# Side-chain changes in a nanobody against a flagellar biosynthesis protein

The target is a flagellar biosynthesis protein from Bacillota, or possibly one domain of it. Its binding site spans helices, loops and a strand, mixing charged and hydrophobic side chains with accessible backbone.

Target sequence: MRINNKPITISNSVIRNSNYQNKNFSNILKEIENNNKVKFSKHAKERIESRKIDFNKEEINKIENALHKAKQKGIKDSLILMNKKAVIANVASKTIITVASENDLTDNIFTNIDGAVII

Starting nanobody sequence: QVQLVESGGGLVQAGGSLRLSCAASGSGINVILMGWYRQAPGKQRELVAAITSSGGTNYADSVKGRFTISRGNAKNTVYLQMNSLSVEDTAVYYCAATVLTPLGDPKVYRHRRYWGQGTQVTVSS

Modelled complex:
């Protein structure tokens, strides 16, 4: 199966805000991983950068809560849908395997999951 | 239980067109992805086209520009418009739907894939 992935377009205002901030997204990811909230695979980090998929701190907290709920229901690999954005995560390890927009998800991704959480 | 009903297959001459349809039915189902797969004799089943509930589409390279997947007005109905058919498109075409089923907790779902029984498309030279 082939995926026709298209990146999310980042506005000029988002770019300017990144230039004025004391932190960049790379530092935010490091803080999240250091706090053992969630981990990002190499593939997921590459998708965030190349696809310009933006996650703020509140969205990451919602993903962690979704992983907790998925674990309680015995889900091993979960899709998590949030604001037209998607992650695929391994629930036990709290590891985000990939990220995408909802329209970029592949059939191959859906065949490798056994549950979903919609935020 | 989810049932998928395909129709529209048949015999067509090379260069011709066919339109496949598929409807997914079931009580309280949340269909997030529907698509068409095909399997030619001696080959593995392969994706042809898929469409998400939000309208995003994905196509195999071999059918881009010739095939179009679309959603119908009826709930959980999709069509595959197949133009410029060649003998290499001869296969059984299967509709598939990815369905979310609630697990008792709000917003937590079981993910399942359902398949139709298939419809034969035969392209003669």
């Amino acid at each position: 199966m082939r995926i026709n992935n298209k990146p999310i377009t980042i506005s000029n205002s988002v770019i300017r805000n990144s230039n004025y901030q004391n932190k960049n997204f790379s530092n935010i990811l490091k803080e999240i991983e250091n706090n053992n909230k969630v981990k990002f695979s190499k593939h997921a980090k590459e998708r965030i950068e190349s696809r310009k998929i933006d996650f703020n701190k509140e969205e990451i907290n919602k993903i962690e809560n979704a992983l907790h709920k998925a674990k309680q229901k015995g889900i091993k690999d979960s899709l998590i849908l949030m604001n037209k954005k998607a992650v695929i995560a391994n629930v036990a390890s709290k590891t985000i395997i990939t990220v995408a927009s909802e329209n970029d998800l592949t059939d191959n991704i859906f065949t490798n999951i056994d549950g979903a959480v919609i935020i | 239980q989810v049932q998928l009903v395909e129709s529209g297959g048949g015999l067509v001459q090379a260069g011709g067109s066919l339109r496949l349809s598929c409807a997914a039915s079931g009580s309280g189902i949340n269909v997030i992805l529907m698509g068409w797969y095909r399997q030619a004799p001696g080959k593995q089943r392969e994706l042809v086209a898929a469409i998400t509930s939000s309208g995003g589409t994905n196509y195999a390279d071999s059918v881009k520009g010739r095939f179009t997947i679309s959603r119908g007005n009826a709930k959980n109905t999709v069509y595959l418009q197949m133009n410029s058919l060649s003998v290499e498109d001869t296969a059984v075409y299967y509709c598939a739907a990815t369905v979310l089923t609630p697990l008792g907790d709000p917003k937590v779902y079981r993910h399942r894939r359902y398949w139709g029984q298939g419809t034969q498309v035969t392209v003669s030279s």

All structures and binding effects here come from computation, and none is a laboratory measurement. Residues are numbered sequentially along each chain, without an antibody numbering scheme.

Initially, the binder's third loop, CDR3, pairs its backbone with target Ala116 and Ile118. Binder Ile32 and Leu33 in CDR1 join Thr98 and His111 in CDR3 around target Phe110, while binder Tyr37 and Arg113 engage target Asp107. Each mutant is built from and compared with the baseline, the best design so far.

## CDR3 along the target strand

Changing serine 53 to glycine in CDR2 and arginine 110 to proline in CDR3 lowers predicted affinity. Binder Ser53 only grazes target Glu102, as binder Arg110 does target Asp114 and Gly115, yet the mutant has no reliable placement. Both changes alter backbone flexibility, which may matter more than those contacts.

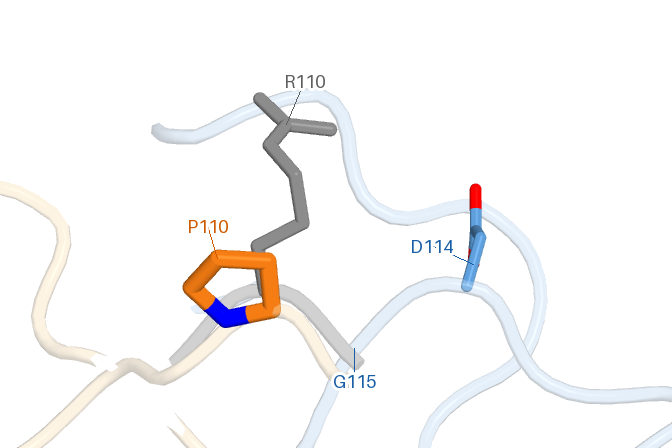
Binder arginine 110 to proline near target Asp114 and Gly115, with the old side chain gray, the new one orange and target residues blue. The close-ups each come from a single predicted structure, whose polar contacts are dashed; a bond that most other predictions lack is treated as absent in the text.

With tyrosine 109 to valine, predicted affinity is much higher, and this mutant becomes the baseline. Either residue makes a backbone hydrogen bond with target Ala116 and rests against Ala116 and Ile118. Valine branches close to the backbone and favors a strand shape, so it may seat the loop better. Elsewhere, binder Ile32, Leu33 and Thr52 gain contact with target Leu105, Thr106 and Asn103, respectively, while binder Tyr37, Leu100 and Leu103 give up some packing.

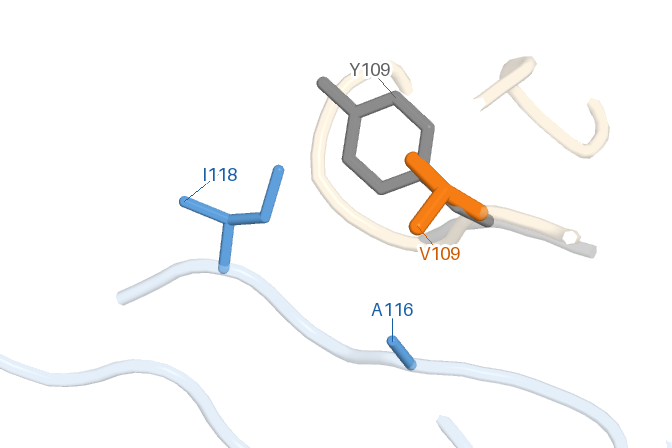
Binder tyrosine 109 to valine, beside target Ala116 and Ile118.

## Around target Asp107 and Phe110

Threonine 98 to histidine is predicted to be severely damaging. The compact threonine lies against target Phe110, whereas the mutant finds no convincing bound position. A histidine ring may be too bulky here.

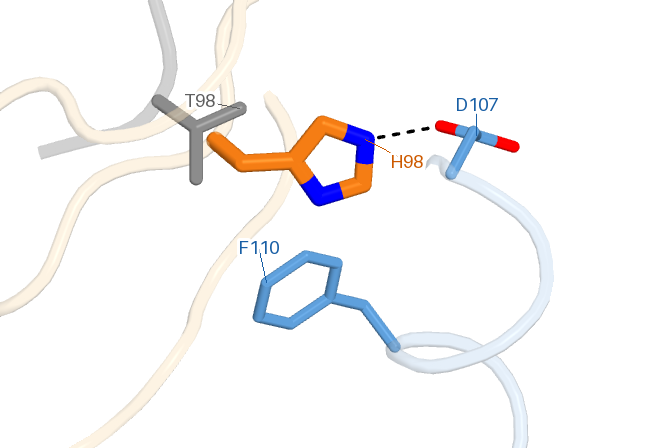
Binder threonine 98 to histidine, with target Asp107 and Phe110.

Pairing threonine 52 to asparagine in CDR2 with threonine 98 to lysine comes out far behind in the prediction. Binder residue 52 leaves target Asn103 to hydrogen-bond with Asp107, and the lysine replaces packing against target Phe110 with hydrogen bonds to the backbone of Phe110 and Thr111. The binder shifts, and its Ile32 loses target Leu105 and Phe110. The new polar bonds apparently cannot repay the lost packing.

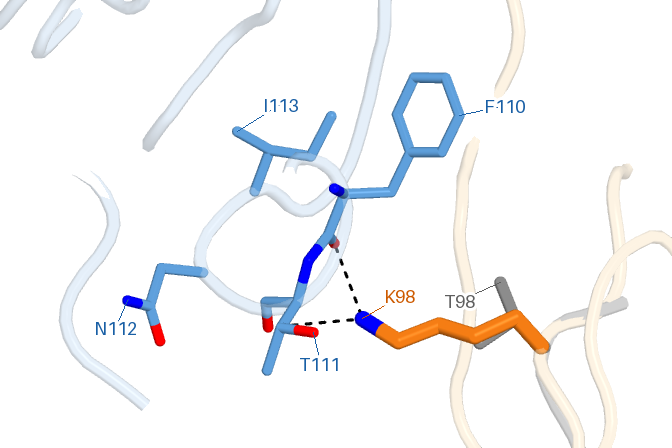
Binder threonine 98 to lysine near target Phe110 and Thr111, with the old binder laid onto the new pose.

Serine 54 to asparagine in CDR2, together with arginine 113 to histidine, is predicted to destabilize the complex greatly. In the baseline, binder Ser54 touches target Glu102 and hydrogen-bonds to Asn103, while binder Arg113 forms a salt bridge with target Asp107. The mutant's placement is uncertain, but a shorter, mostly neutral histidine is unlikely to sustain that bridge.

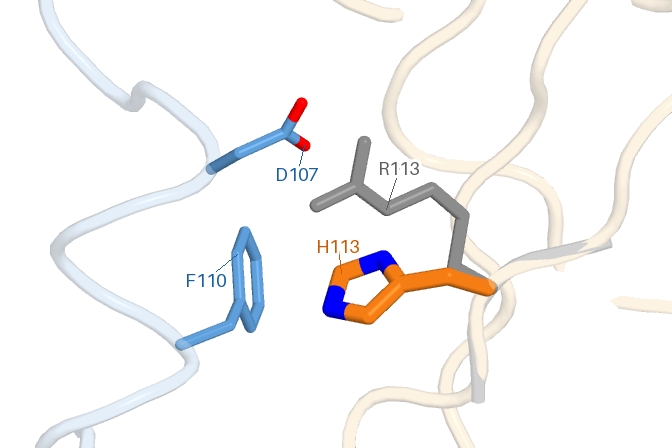
Binder arginine 113 to histidine near target Asp107 and Phe110, with the mutant laid onto the baseline pose.

For leucine 33 to histidine with histidine 111 to leucine, predicted affinity is lower. Binder residue 33 gives up target Thr106, hydrogen-bonds to Asp107 and touches Phe110. Binder Leu111 loses histidine's hydrogen bonds to the backbone of target Phe110 and Ile113, instead pairing its backbone with Asp114 and lying against Ile113, Gly115 and Ala116. The binder moves and sheds some CDR1 and CDR2 packing, which may outweigh the gains.

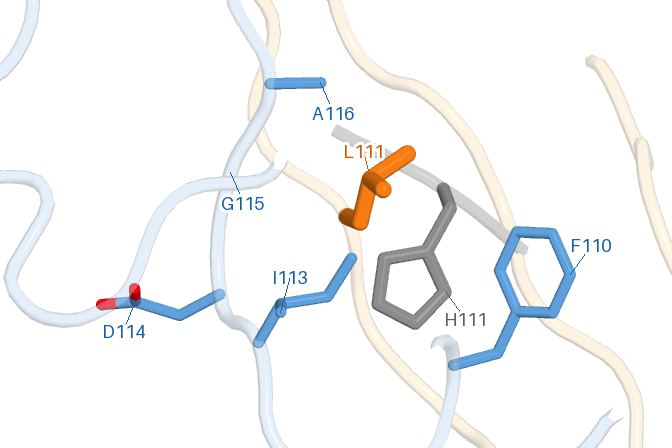
Binder histidine 111 to leucine, with target Phe110 and Ile113 through Ala116.

On its own, leucine 33 to histidine comes out far behind in the prediction. Leucine's packing against target Thr106 and Asp107 gives way to no dependable arrangement, suggesting that a polar ring fits poorly. The milder loss in the preceding pair shows how a change can depend on its partner.

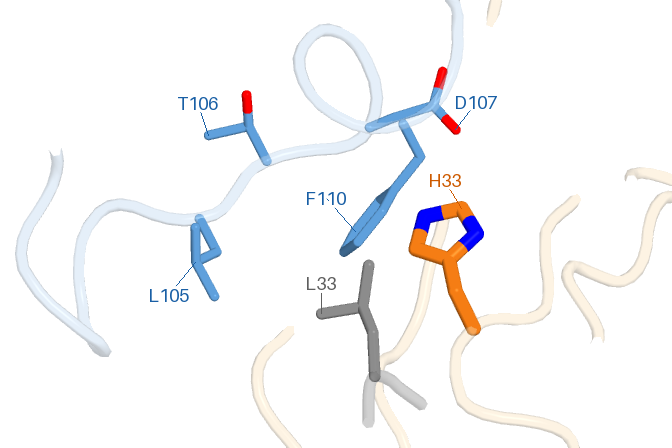
Binder leucine 33 to histidine, among target Leu105, Thr106, Asp107 and Phe110.

Combining lysine 107 to threonine and arginine 113 to glutamate, both in CDR3, is predicted to be highly damaging. Baseline Lys107 pairs its backbone with target Ile118 and lies against it, but the mutant cannot be placed with confidence. Glutamate would face target Asp107 with a like charge where arginine forms a salt bridge. Repulsion is plausible, although this pair does not separate the two effects.

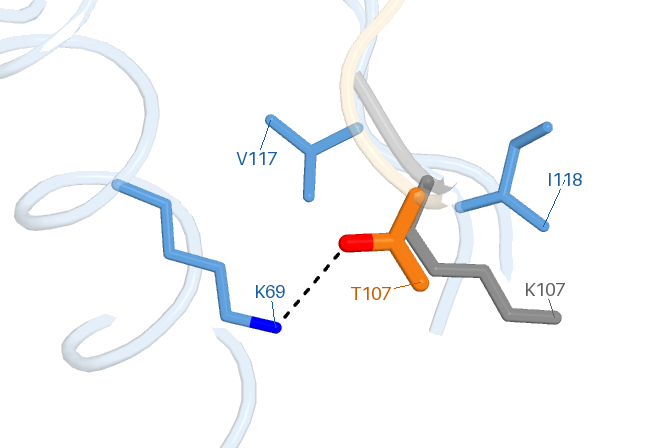
Binder lysine 107 to threonine, with target Lys69, Val117 and Ile118.

## CDR2 and the target helix

Predicted affinity is much lower with serine 53 to asparagine plus histidine 111 to phenylalanine. Where serine brushes target Glu102, asparagine has no lasting contact. Phenylalanine spreads over target Phe110 and Ile113 through Ala116 and gains a backbone bond to Asp114, but its ring cannot supply histidine's hydrogen bonds. The binder repositions, taking its Leu33 off target Thr106 and Asp107.

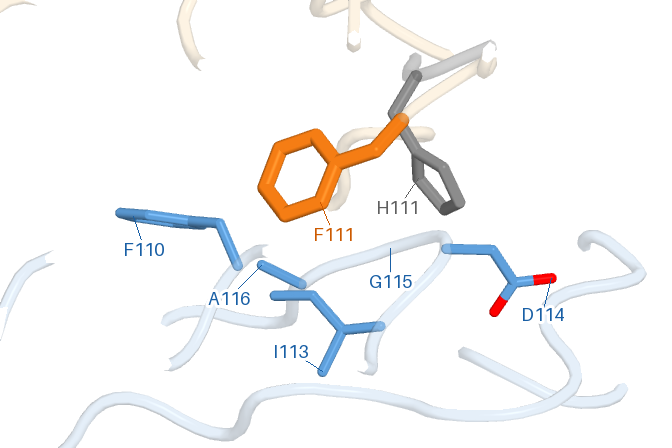
Binder histidine 111 to phenylalanine near target Phe110 and Ile113 through Ala116, with the old binder laid onto the new pose.

Serine 54 to asparagine alone is predicted to destabilize the complex strongly. Serine's packing against target Glu102 and hydrogen bond to Asn103 are exchanged for a hydrogen bond to Glu102. The small hydroxyl seems better matched to this helix than the longer amide.

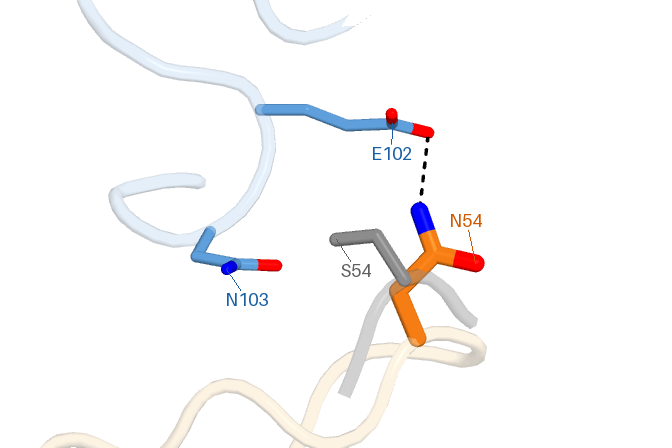
Binder serine 54 to asparagine, beside target Glu102 and Asn103.

A mutant with isoleucine 32 to leucine and glycine 56 to isoleucine comes out behind in the prediction. Binder Leu32 keeps target Phe110 but loses Leu105. In CDR2, binder Ile56 lies against target Glu102 and Asn103, replacing glycine's backbone hydrogen bond to Asn103, while binder Thr52 and Ser54 lose packing there. Either altered branching or added bulk could be responsible.

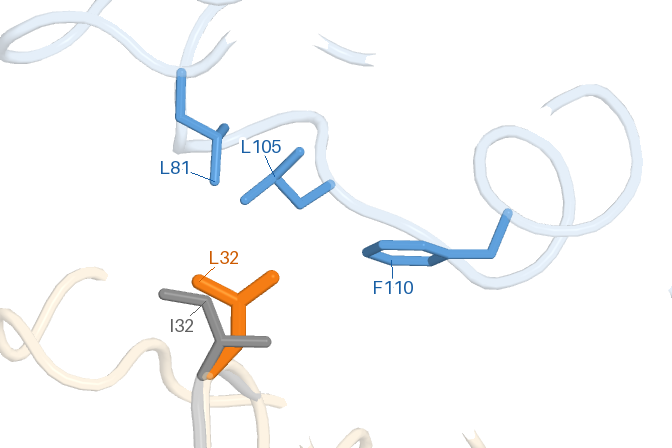
Binder isoleucine 32 to leucine near target Leu81, Leu105 and Phe110, with the old binder laid onto the new pose.

## The span of CDR3, from target Lys69 to Asp107

Valine 109 to leucine makes predicted affinity much lower. Valine's contacts with target Ala116 and Ile118 are replaced by an ill-defined complex. Size alone is an unlikely explanation, since the larger tyrosine makes those contacts too, so shape and strand preference may matter.

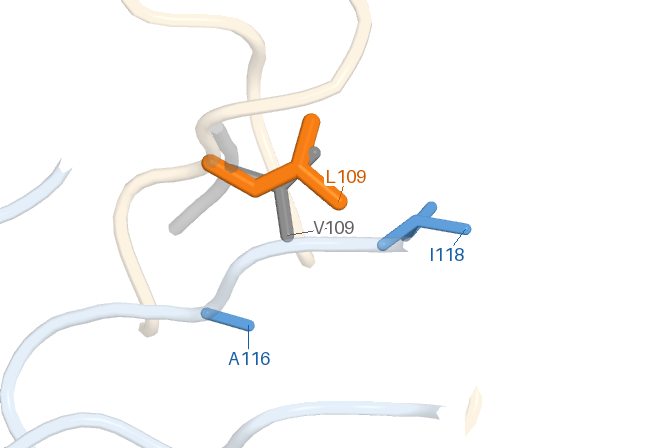
Binder valine 109 to leucine, beside target Ala116 and Ile118.

Together, leucine 33 to lysine and leucine 103 to tyrosine are predicted to be very damaging. Binder Leu33 normally rests on target Thr106 and Asp107, and binder Leu103 hydrogen-bonds through its backbone to target Lys73. Although lysine might be expected to suit the nearby aspartate, no trustworthy pose emerges, leaving the cause unresolved.

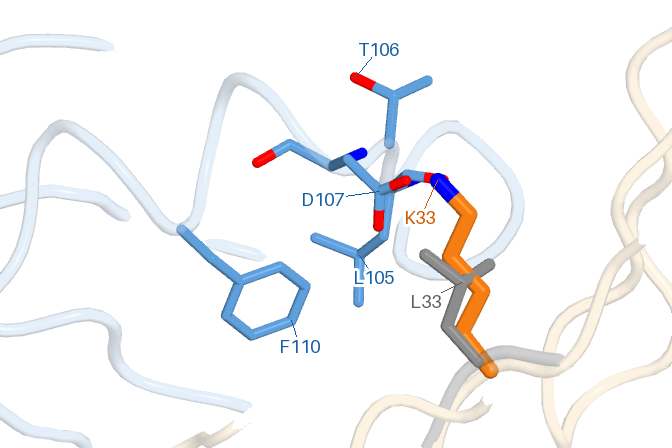
Binder leucine 33 to lysine near target Leu105, Thr106, Asp107 and Phe110, with the mutant laid onto the baseline pose.

Threonine 98 to histidine with aspartate 105 to glutamate falls far behind in the prediction. The histidine retains contact with target Phe110 and hydrogen-bonds to Asp107. The glutamate forms a salt bridge with target Lys69, which aspartate only skims. However, the binder shifts and loses packing against target Asn103, Leu105 and Thr106, possibly to accommodate the histidine, which also fares badly alone.

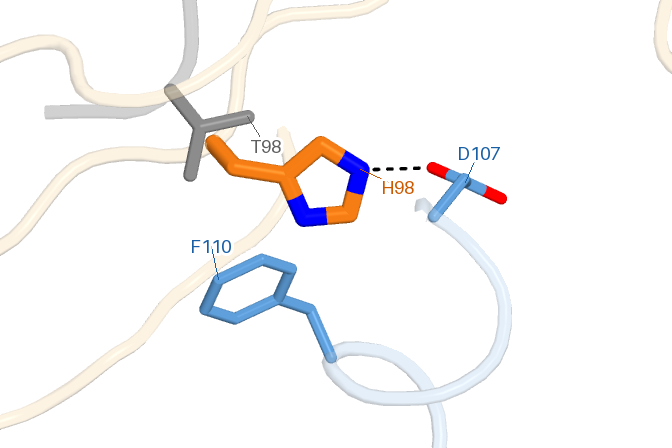
Binder threonine 98 to histidine, near target Asp107 and Phe110.

Changing valine 109 to glutamine is predicted to destabilize the complex severely, and no clear binding geometry remains. A flexible, polar side chain is probably a poor substitute for valine against the hydrophobic target Ala116 and Ile118.

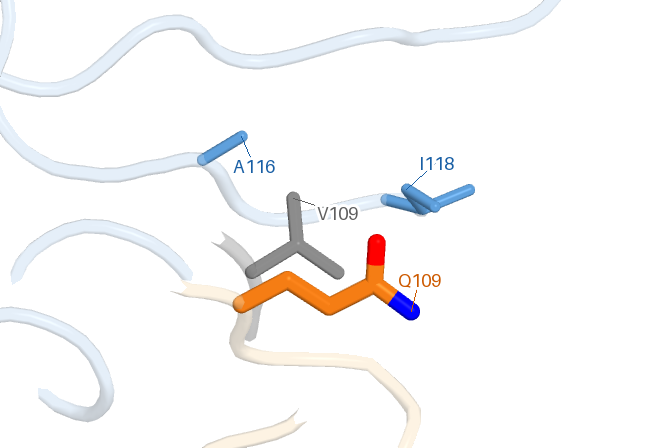
Binder valine 109 to glutamine, with target Ala116 and Ile118.

With lysine 107 to tryptophan, predicted affinity is far lower. Lysine provides backbone pairing and packing at target Ile118, while the mutant's contacts are uncertain. The rigid ring may disturb that pairing, since even backbone bonds need a side chain that fits.

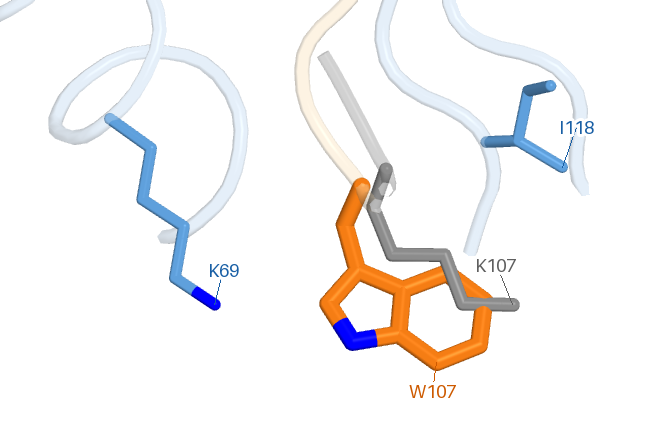
Binder lysine 107 to tryptophan, near target Lys69 and Ile118.

Histidine 111 to phenylalanine by itself is predicted to be strongly damaging. Packing extends to target Gly115 and Ala116, and a backbone bond forms with Asp114, but the hydrogen bonds to target Phe110 and Ile113 disappear. The binder shifts and loses packing against target Asn103, Leu105 and Thr106, suggesting that histidine helps set its orientation.

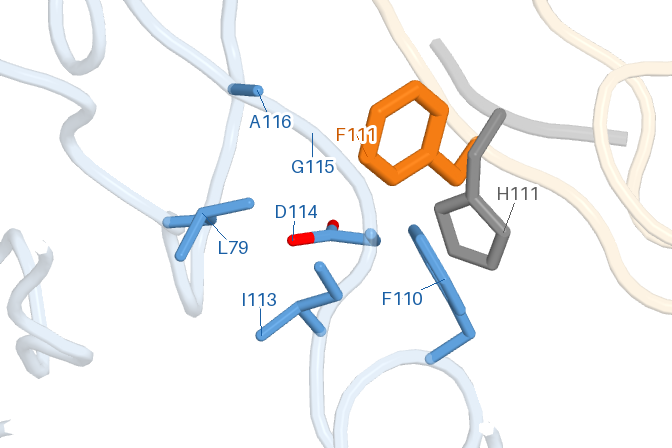
Binder histidine 111 to phenylalanine, with target Leu79, Phe110 and Ile113 through Ala116.

Leucine 103 to isoleucine with arginine 113 to lysine comes out ahead in the prediction and becomes the baseline. Binder Ile103 lies against target Lys73 in place of leucine's backbone hydrogen bond, and binder Lys113 preserves the salt bridge to target Asp107. Binder Asp105 gains a salt bridge to target Lys69, while binder Val108 loses target Val117. The new bridge may contribute, but neither change can be credited alone.

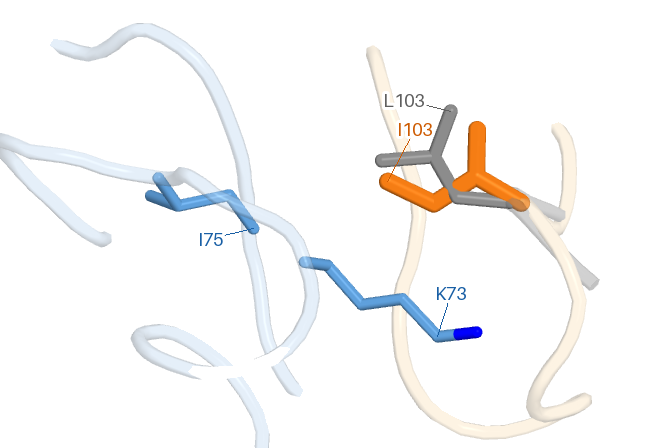
Binder leucine 103 to isoleucine, beside target Lys73 and Ile75.

## The interface as a whole

The best design carries tyrosine 109 to valine, leucine 103 to isoleucine and arginine 113 to lysine. Its predicted affinity is much higher than that of the starting nanobody, and its interface is modelled with confidence.

Final sequence: QVQLVESGGGLVQAGGSLRLSCAASGSGINVILMGWYRQAPGKQRELVAAITSSGGTNYADSVKGRFTISRGNAKNTVYLQMNSLSVEDTAVYYCAATVLTPIGDPKVVRHRKYWGQGTQVTVSS

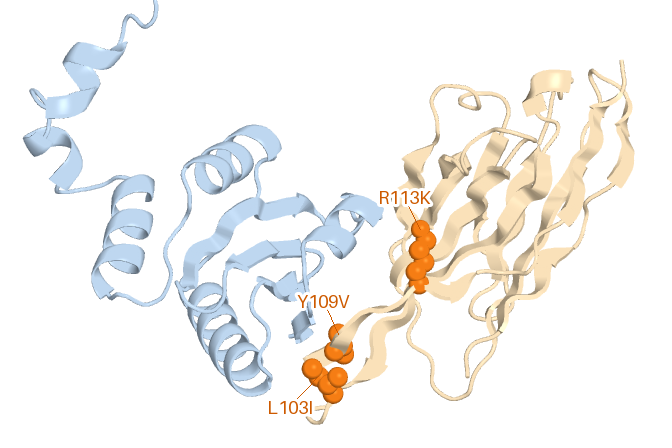
The whole final complex, with the target pale blue, the binder pale orange and side chains that differ from the start as orange spheres.

The predictions favor a binder whose Lys107 and compact, branched Val109 pair their backbones with target Ile118 and Ala116. Around target Phe110, they favor aliphatic side chains at binder positions 32 and 33, a small threonine at 98 and a hydrogen-bonding histidine at 111. Binder Thr52 and Ser54 offer small side chains to the helix at target Asn103. A positive charge at binder position 113 complements target Asp107, while binder Ile103 and Asp105 meet target Lys73 and Lys69.

The predictions disfavor bulkier residues at binder positions 54, 98 and 107, histidine at 33, leucine or glutamine at 109, and phenylalanine at 111. They also argue against gaining local contacts at the price of shifting the binder and loosening its packing against the target surface from Asn103 to Thr106.